Student: One phenylalanine stands out at this site, a large aromatic side chain on a strand lined with smaller or polar ones. It belongs to a SAM-dependent methyltransferase from Bacillales, or possibly one domain of it, and our binder is a nanobody.

The target sequence: MTTSGQNILNRLIEQAKSPRGFLGSIMLGIMNRAHEGMNRWALELNPVQAGSVILDVGCGGGRAIQNLSRINPKGKICGIDYSHQAVTDSIRNNKEKVEQGIVEIRQASVSEVPYSKEYFDLITAFQTHYFWPDLEHDISELHRVLKPSGQLMIVSEQYKMNYHMKNYESQHDMLHLLERSGFRDVSVFEKEKRGWLCFLAIK

The starting nanobody: QVQLQESGGGLVQPGGSLRLSCAASGSTSRIYAMGWYRQAPGKQRELVAAIRRRGRTTYADSVKGRFTISRDNAKNTVYLQMNSLKPEDTAVYYCTALIRTSSDRYWGQGTQVTVSS

Folding the sequences together gives this model.
């Protein structure tokens, strides 16, 4: 019983690492649904003002862009991802709004955001900062492209920070980094029983 | 440990105005944001307006330009000025307070707003 369930779980995990074939598609759907609760929680803490110009960093297959565009219908949603495949998938999953110019998705590194300074009202990163190449520089790049009084929202799981972020494992380390990067009104919210974190910072 | 008391609801004709008040008491120093949600029969509760401790405001698209949220820090009270009311604004309006760090959220008992000819 448990051995059979473990084998299925292991297969699903391996398919998530290489999203090809049918099982990979199912695993992506399951992971997206599991993360929607956390992302909804974060967006309830920090509601989006309609009409905002938003950047989603590490946009993946574009599920967060879909949700942001639904709650921000008079604004603009930009997405960047380093992965060519992620950009392709995200454009496909947001085809109508991309064609309308409401959504714009580019292949780019967070280290060189392809927008001018002071362009965005809100920057979101849903579980993607673990993989940024140079966290301190990359935070500074996001500071550059935010408007004065613009917001940075980083949504994380504590166990993933513990696993991936040796120099920034604690909430305090992230808060301190954001402060010395020039952000003000830096806060963290925690849903303790879930291990969810939401960092909010104002330029 | 935060208690919220709403007032100011009632019946009003389309195009009219109402002002809702919400007084917070208890452990109010930890409040990060206060605001208003509403729920019409058979619908999900939705954000109307929020105001953060340092004054940043957010409005639902359906009320932007018609409603104004404000606060009186000395009284620990937030207000919702509702102008140009429409039948679609009919709902129970709930005051809410968000606690920093813990993300705990407190709710008032609600006040009915009815916009009807």
């Amino acid at each position: 019983m448990t051995t059979s369930g473990q084998n299925i779980l292991n297969r699903l995990i391996e398919q998530a690492k290489s999203p090809r074939g049918f099982l990979g598609s199912i695993m992506l759907g399951i992971m997206n649904r599991a993360h929607e609760g956390m992302n909804r929680w974060a967006l309830e803490l920090n509601p989006v003002q309609a009409g905002s110009v938003i950047l989603d960093v590490g946009c993946g297959g574009g599920r967060a862009i879909q949700n942001l565009s639904r709650i921000n219908p008079k604004g603009k949603i930009c997405g960047i991802d380093y992965s060519h495949q992620a950009v392709t998938d995200s454009i496909r999953n947001n085809k109508e709004k991309v064609e309308q110019g409401i959504v714009e998705i580019r292949q780019a590194s967070v280290s060189e955001v392809p927008y001018s300074k002071e362009y965005f009202d809100l920057i979101t990163a849903f579980q993607t900062h673990y993989f940024w190449p140079d966290l301190e520089h990359d935070i500074s790049e996001l500071h550059r492209v935010l408007k004065p009084s613009g917001q940075l929202m980083i949504v994380s799981e504590q166990y993933k920070m513990n696993y991936h972020m040796k120099n920034y494992e604690s909430q305090h380390d992230m808060l301190h980094l954001l402060e010395r990067s020039g952000f003000r009104d830096v806060s963290v919210f925690e849903k303790e029983k879930r291990g969810w974190l939401c960092f909010l910072a104002i330029k | 440990q935060v208690q919220l008391q709403e007032s100011g609801g009632g019946l009003v004709q389309p195009g009219g105005s109402l002002r809702l008040s919400c007084a917070a008491s208890g452990s109010t120093s930890r409040i990060y944001a206060m605001g208003w949600y509403r729920q019409a029969p058979g619908k999900q509760r939705e954000l109307v307006a929020a105001i953060r401790r340092r004054g940043r405001t957010t409005y639902a698209d359906s009320v932007k330009g018609r409603f104004t949220i404000s606060r009186d820090n000395a009284k620990n009270t937030v207000y919702l000025q509702m102008n140009s009311l429409k039948p679609e604004d009919t709902a129970v309006y709930y005051c809410t307070a968000l606690i920093r760090t813990s993300s705990d959220r407190y709710w008032g008992q609600g006040t009915q707003v009815t916009v009807s000819s």

Tutor: That is the target's F189, numbering each chain sequentially, with no antibody scheme. Every structure and outcome here is a computed prediction, untested by experiment.

The nanobody's CDR1 and CDR3 meet F189, and CDR3 also reaches the target's helical E44 and L45. CDR2 and nearby framework face the target's P47–A50 loop, Q151 and D185. Each variant is made from, and compared with, the best design so far, our baseline.

Student: What does R105K do?

Tutor: It underperforms in silico by a wide margin. R105, in CDR3, donates a hydrogen bond to the backbone of the target's E44, and with lysine no reliable complex emerges. The charge is the same, so arginine's reach or its flat, multi-donor tip probably matters. R105 stays.

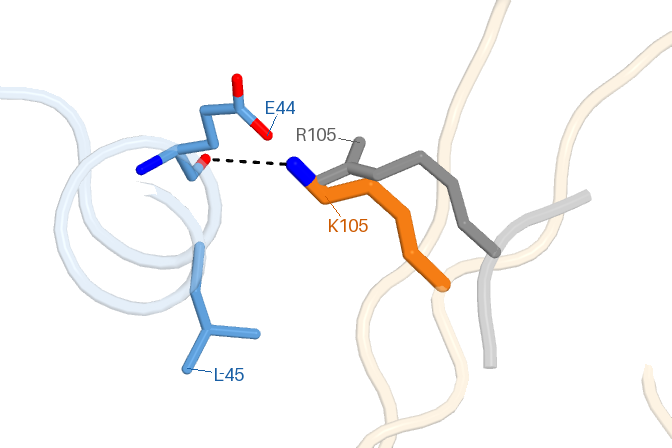
R105K beside the target's E44 and L45, with the old side chain gray, the new one orange and target residues blue. The close-ups each come from a single predicted structure, whose polar contacts are dashed; some don't hold up in repeat predictions, and the text doesn't count them.

Student: And L98A?

Tutor: That is a much poorer predicted binder. L98, also in CDR3, nestles against the target's L45 and F189, linking a helix and a strand. With alanine, the nanobody cannot be placed with confidence. A methyl group is presumably too small to cover that hydrophobic patch, and leucine is kept.

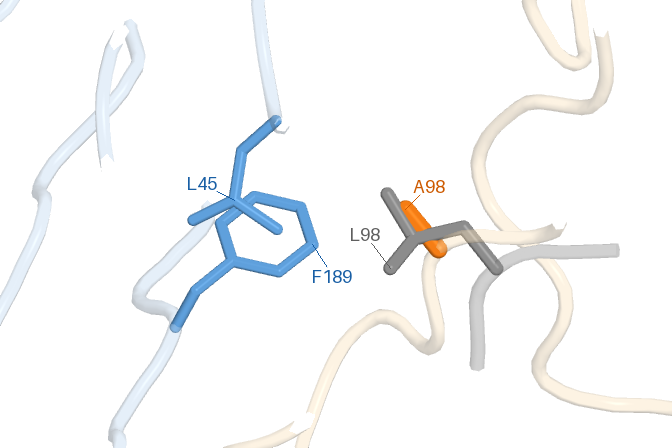
L98A with the target's L45 and F189.

Student: How does R54V fare?

Tutor: It outperforms the baseline in silico and replaces it. R54, in CDR2, forms a salt bridge with the target's D185, whereas valine only rests against that residue. Yet contacts appear elsewhere: the nanobody's Y32 reaches the target's L200, its R52 meets I202, and its R100 hydrogen-bonds to S187. Perhaps the shorter side chain lets the loops settle closer, which can be worth more than a salt bridge.

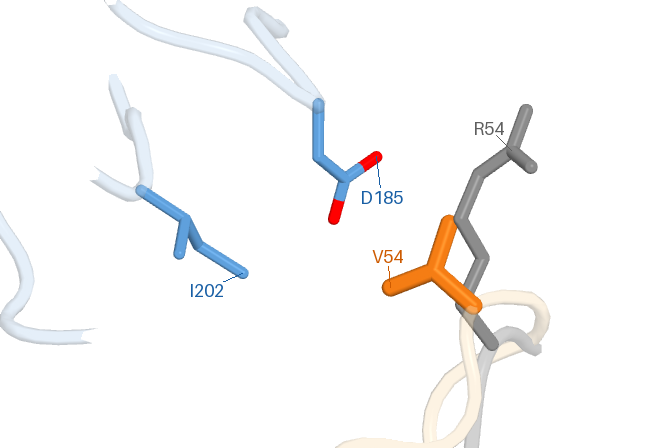
R54V with the target's D185 and I202.

Student: What about L98F?

Tutor: It is computed to be strongly unfavorable, and is dropped. Leucine's fit against the target's L45 and F189 gives way to an uncertain binding mode. Since alanine also does badly, I infer that this spot needs a particular size and shape, and hydrophobicity alone is not enough.

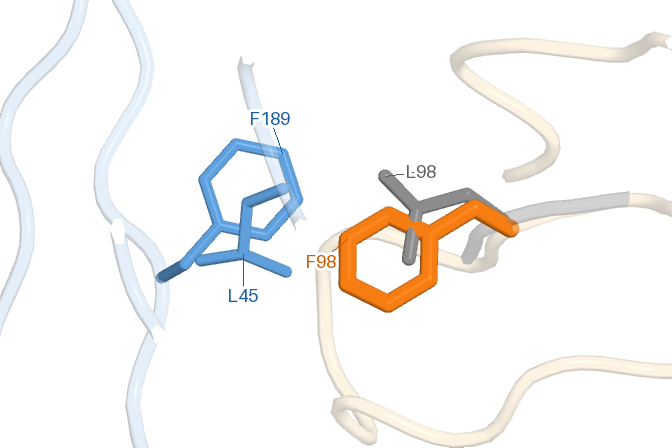
L98F overlaid on the earlier design's pose, with the target's L45 and F189.

Student: What happens with T101R+S103G+D104E, all in CDR3?

Tutor: Together they make a better predicted binder, our new baseline. R101 keeps threonine's backbone-to-backbone hydrogen bond with the target's E190, and adds a salt bridge to E190 and a hydrogen bond to Q171. G103 gives up serine's hydrogen bond to the E190 backbone and only grazes the target's L45 and F189. Neither acid at 104 makes a lasting contact.

The nanobody's framework residues D61 and K64 pick up the target's P73 and Q49, respectively, while the three contacts gained with R54V disappear. A long cation beside a glutamate is an appealing explanation, but no variant isolates it.

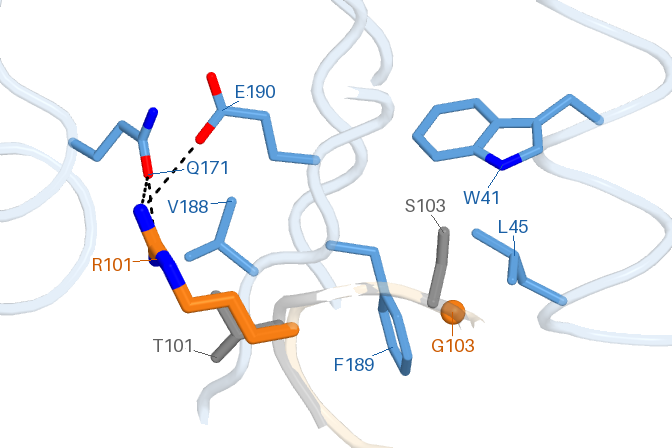
T101R and S103G with the target's W41, L45, Q171, V188, F189 and E190.

Student: And Y32F+V54S+G103S?

Tutor: It performs about the same in silico, so the baseline stands. In CDR1, F32 lies against the target's F189 as tyrosine does. S54 has less hold on the target's D185 than valine, while S103 hydrogen-bonds to the target's W41 and presses against W41, L45 and F189. The nanobody's R56 gains the target's I202, and its K64 loses Q49. Gains and losses may cancel, but the hydroxyl of Y32 seems dispensable in this combination.

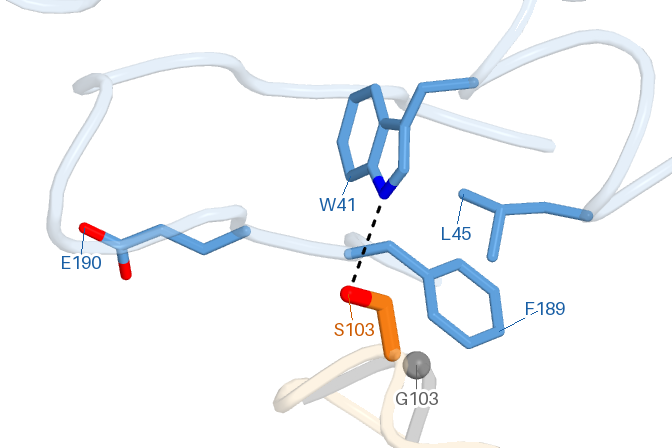
G103S with the target's W41, L45, F189 and E190.

Student: How about Y32I+Y59S+R100I?

Tutor: This variant underperforms badly in silico and is set aside. I32 still meets the target's F189. In CDR2, S59 retains the hydrogen bond to the target's Q49, which uses the nanobody's backbone. I100 sits against the target's S187, where arginine only brushes F189.

The nanobody's R56 and R101 gain the target's I202 and V188, but its T58, D61 and K64 lose P47, P73 and Q49, respectively. Removing two aromatic rings may loosen the fit, though the contacts don't single out a cause.

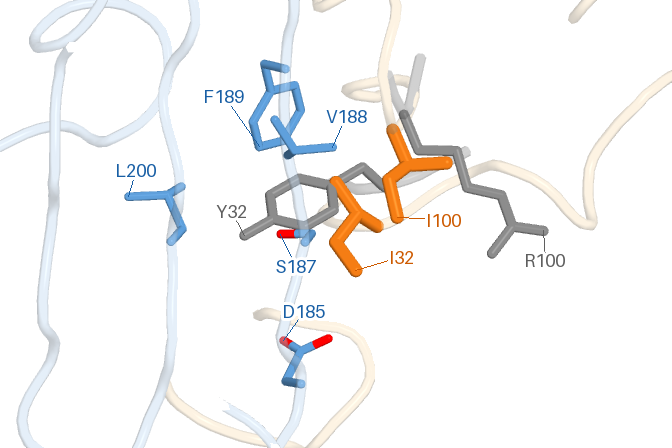
Y32I and R100I with the target's D185, S187, V188, F189 and L200.

Student: What comes of Y32L+R52H+V54H?

Tutor: A far poorer predicted binder, which is not kept. In the baseline, CDR2's R52 hydrogen-bonds to the target's N46 and Q151 and forms a salt bridge with D185, which V54 also touches, while Y32 meets the target's F189. The variant has no dependable pose. Histidine is shorter than arginine and mostly neutral, so it may not sustain that network, but any of the three substitutions could contribute.

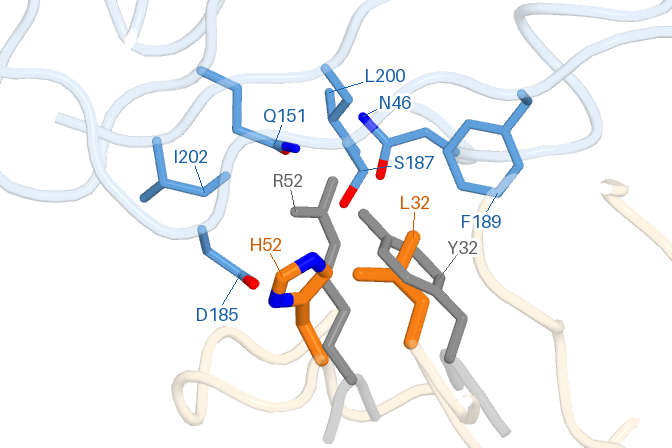
R52H and Y32L with the target's N46, Q151, D185, S187, F189, L200 and I202.

Student: And R52K+R56L+R100K?

Tutor: That combination is computed to be favorable and becomes the baseline. K52 keeps the hydrogen bonds to the target's N46 and Q151 without the D185 salt bridge. L56, in CDR2, still leans on Q151 but cannot make arginine's hydrogen bond to the backbone of the target's S149. K100, like arginine, just skims the target's F189.

The nanobody's Y32 regains the target's L200, its D61 fits more closely against K74, and its K64 loses Q49. Trimming three bulky arginines may improve the fit, though the credit is shared. Once again, a gain comes despite losing a salt bridge to D185.

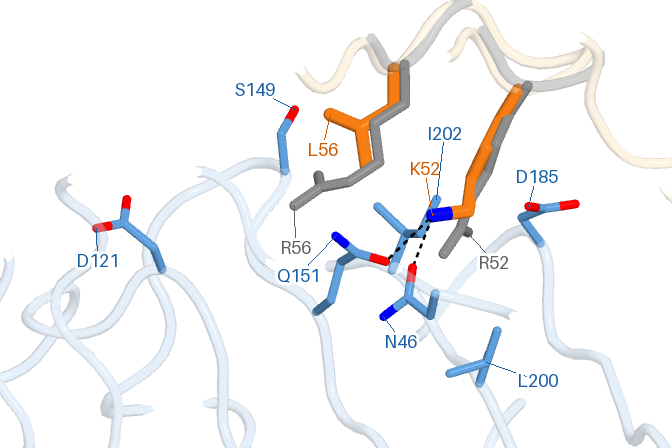
R52K and R56L with the target's N46, D121, S149, Q151, D185, L200 and I202.

Student: What does V54R+R101T+R105G give?

Tutor: It heavily underperforms the baseline in silico and goes no further. No trustworthy pose is found. It reverses the helpful valine substitution, removes the side chain that binds the target's Q171 and E190, and removes the one that reaches the backbone of the target's E44. Each is a plausible cost, and their shares are unknown.

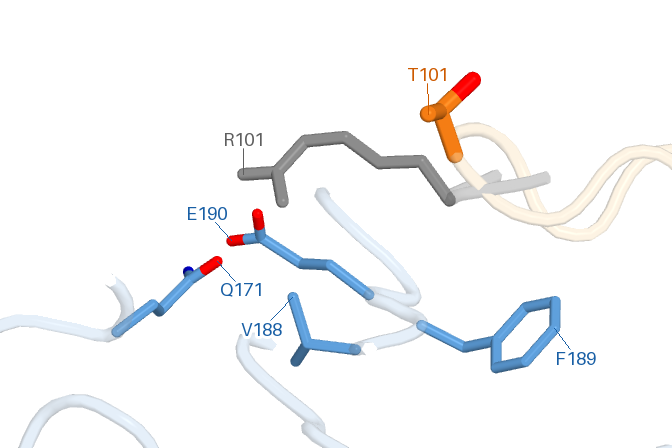
R101T overlaid on the earlier design's pose, with the target's Q171, V188, F189 and E190.

Student: And Y32L+L98I+R105K?

Tutor: It is a much poorer predicted binder, so the baseline holds. The substitutions alter the residues facing the target's F189, L200, L45 and E44, and the docking becomes uncertain. R105K is damaging alone and could be enough here, so we learn little about the other two.

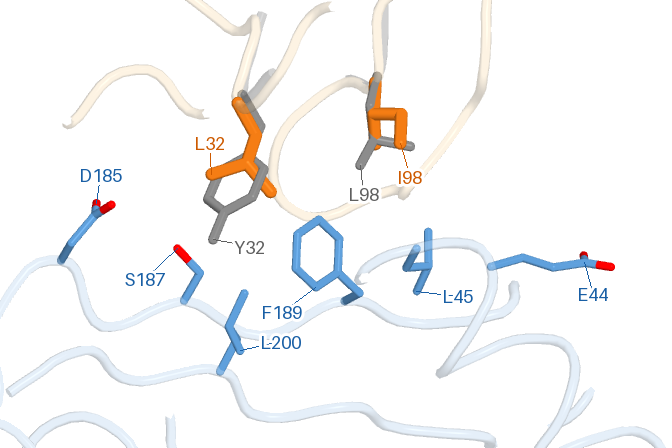
Y32L and L98I with the target's E44, L45, D185, S187, F189 and L200.

Student: What about V54E+K100Y+G103V?

Tutor: The set is computed to be very unfavorable and is discarded. With no credible complex, we can only reason from the baseline. E54 would put a negative charge beside the target's D185. Y100 and V103 would add bulk near the target's F189, where lysine and glycine make only glancing contact. Repulsion, crowding or both could be responsible.

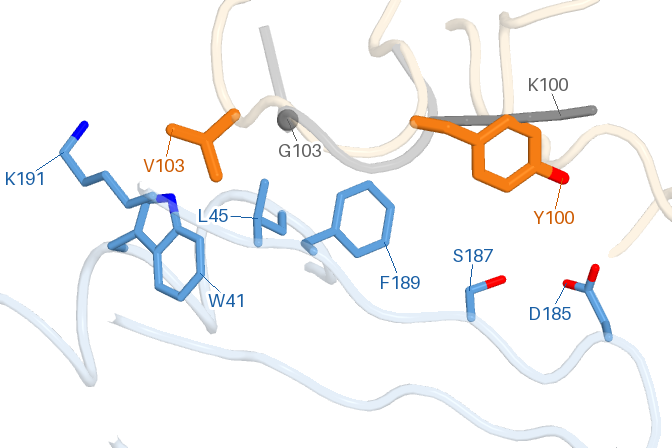
K100Y and G103V overlaid on the earlier design's pose, with the target's W41, L45, D185, S187, F189 and K191.

Student: How does L56R+T58I+L98I do?

Tutor: In silico it underperforms by a large margin, and it is not adopted. R56 meets the target's I202 in place of Q151. I58, in CDR2, adds the target's V48 to threonine's contacts with P47 and Q49. I98 retains the target's L45 but loses F189, while the nanobody's Y32 loses L200 and its K52 loses the hydrogen bond to N46. Isoleucine branches nearer the backbone than leucine and may span the patch poorly, though it is only one of three changes.

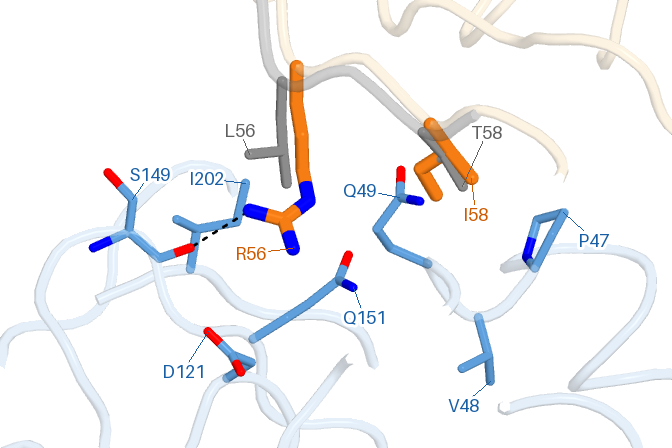
T58I and L56R with the target's P47, V48, Q49, D121, S149, Q151 and I202.

Student: And Y32F+V54M+S102W?

Tutor: Its predicted binding is far poorer, leaving the baseline unchanged. The baseline's Y32 meets the target's F189 and L200, V54 meets D185, and CDR3's S102 lightly touches E190, but the variant's placement is unreliable. F32 is tolerated in an earlier combination, so I suspect the longer methionine or the bulky tryptophan, without being able to separate them.

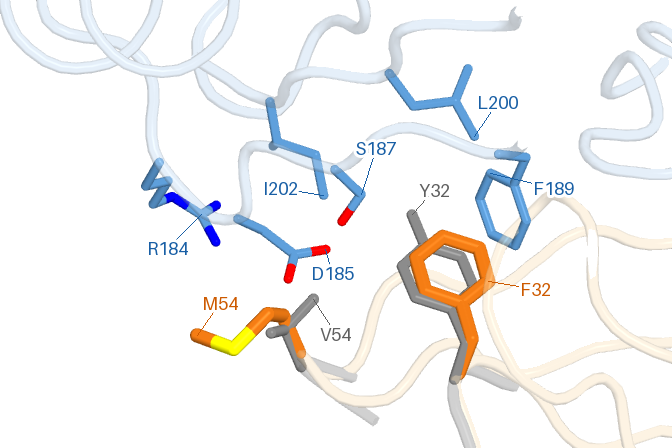
Y32F and V54M overlaid on the earlier design's pose, with the target's R184, D185, S187, F189, L200 and I202.

Student: What does L98R do?

Tutor: It plainly underperforms in silico, so leucine stays. R98 still touches the target's L45 and gains a salt bridge with E44 and a hydrogen bond to its backbone, but it loses F189. The nanobody's R105 loses its own bond to that backbone, and its D61 loses packing against the target's P73 and K74. The new arginine appears to compete with R105 while leaving the hydrophobic patch partly uncovered.

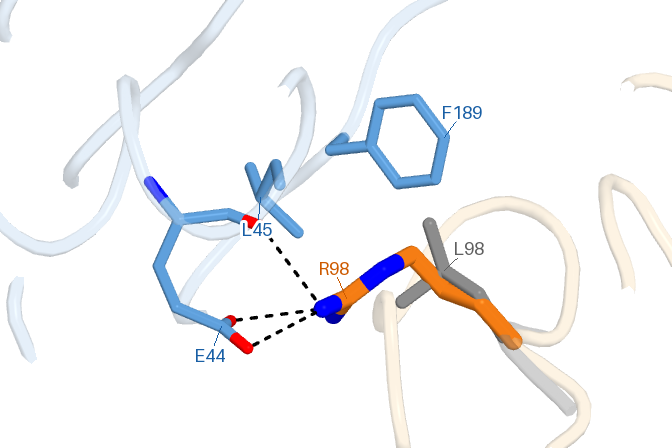
L98R with the target's E44, L45 and F189.

Student: Which design comes out best overall?

Tutor: The one carrying R52K+R54V+R56L+R100K+T101R+S103G+D104E. It is a far better predicted binder than the start, with a confidently modelled interface.

Its sequence: QVQLQESGGGLVQPGGSLRLSCAASGSTSRIYAMGWYRQAPGKQRELVAAIKRVGLTTYADSVKGRFTISRDNAKNTVYLQMNSLKPEDTAVYYCTALIKRSGERYWGQGTQVTVSS

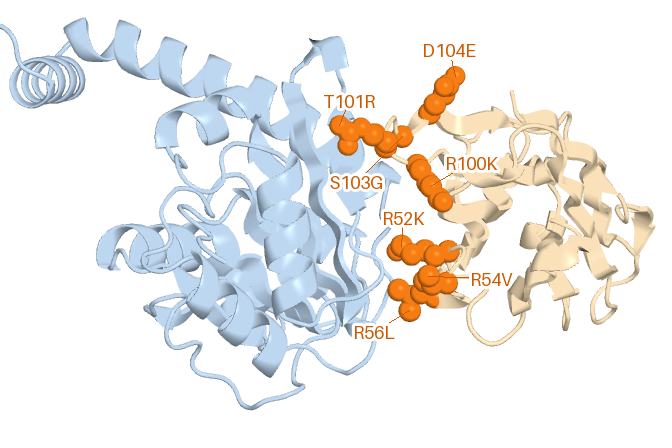
The whole final complex, with the target pale blue, the nanobody pale orange and side chains that differ from the start as orange spheres.

Student: So what does this target want from a binder?

Tutor: The predictions most clearly favor leucine at nanobody position 98, spanning the target's L45 and F189, arginine at 105, reaching the backbone of E44, and a compact residue such as valine at 54, beside D185. Single substitutions support all three.

Combinations suggest an aromatic ring at 32 against the target's F189 and L200, arginine at 101 for E190 and Q171, a long hydrogen-bond donor such as lysine at 52 for N46 and Q151, and leucine at 56 against Q151. The nanobody's L47, T58, Y59, D61 and K64 complete the interface along the target's P47–A50 loop, P73 and K74.

The predictions argue against shrinking, enlarging or charging position 98 and against lysine at 105. Less certainly, they disfavor an acid at 54 and bulky side chains at 102 or 103. They also warn against chasing salt bridges to the target's D185 or E44 at the expense of a close fit around F189.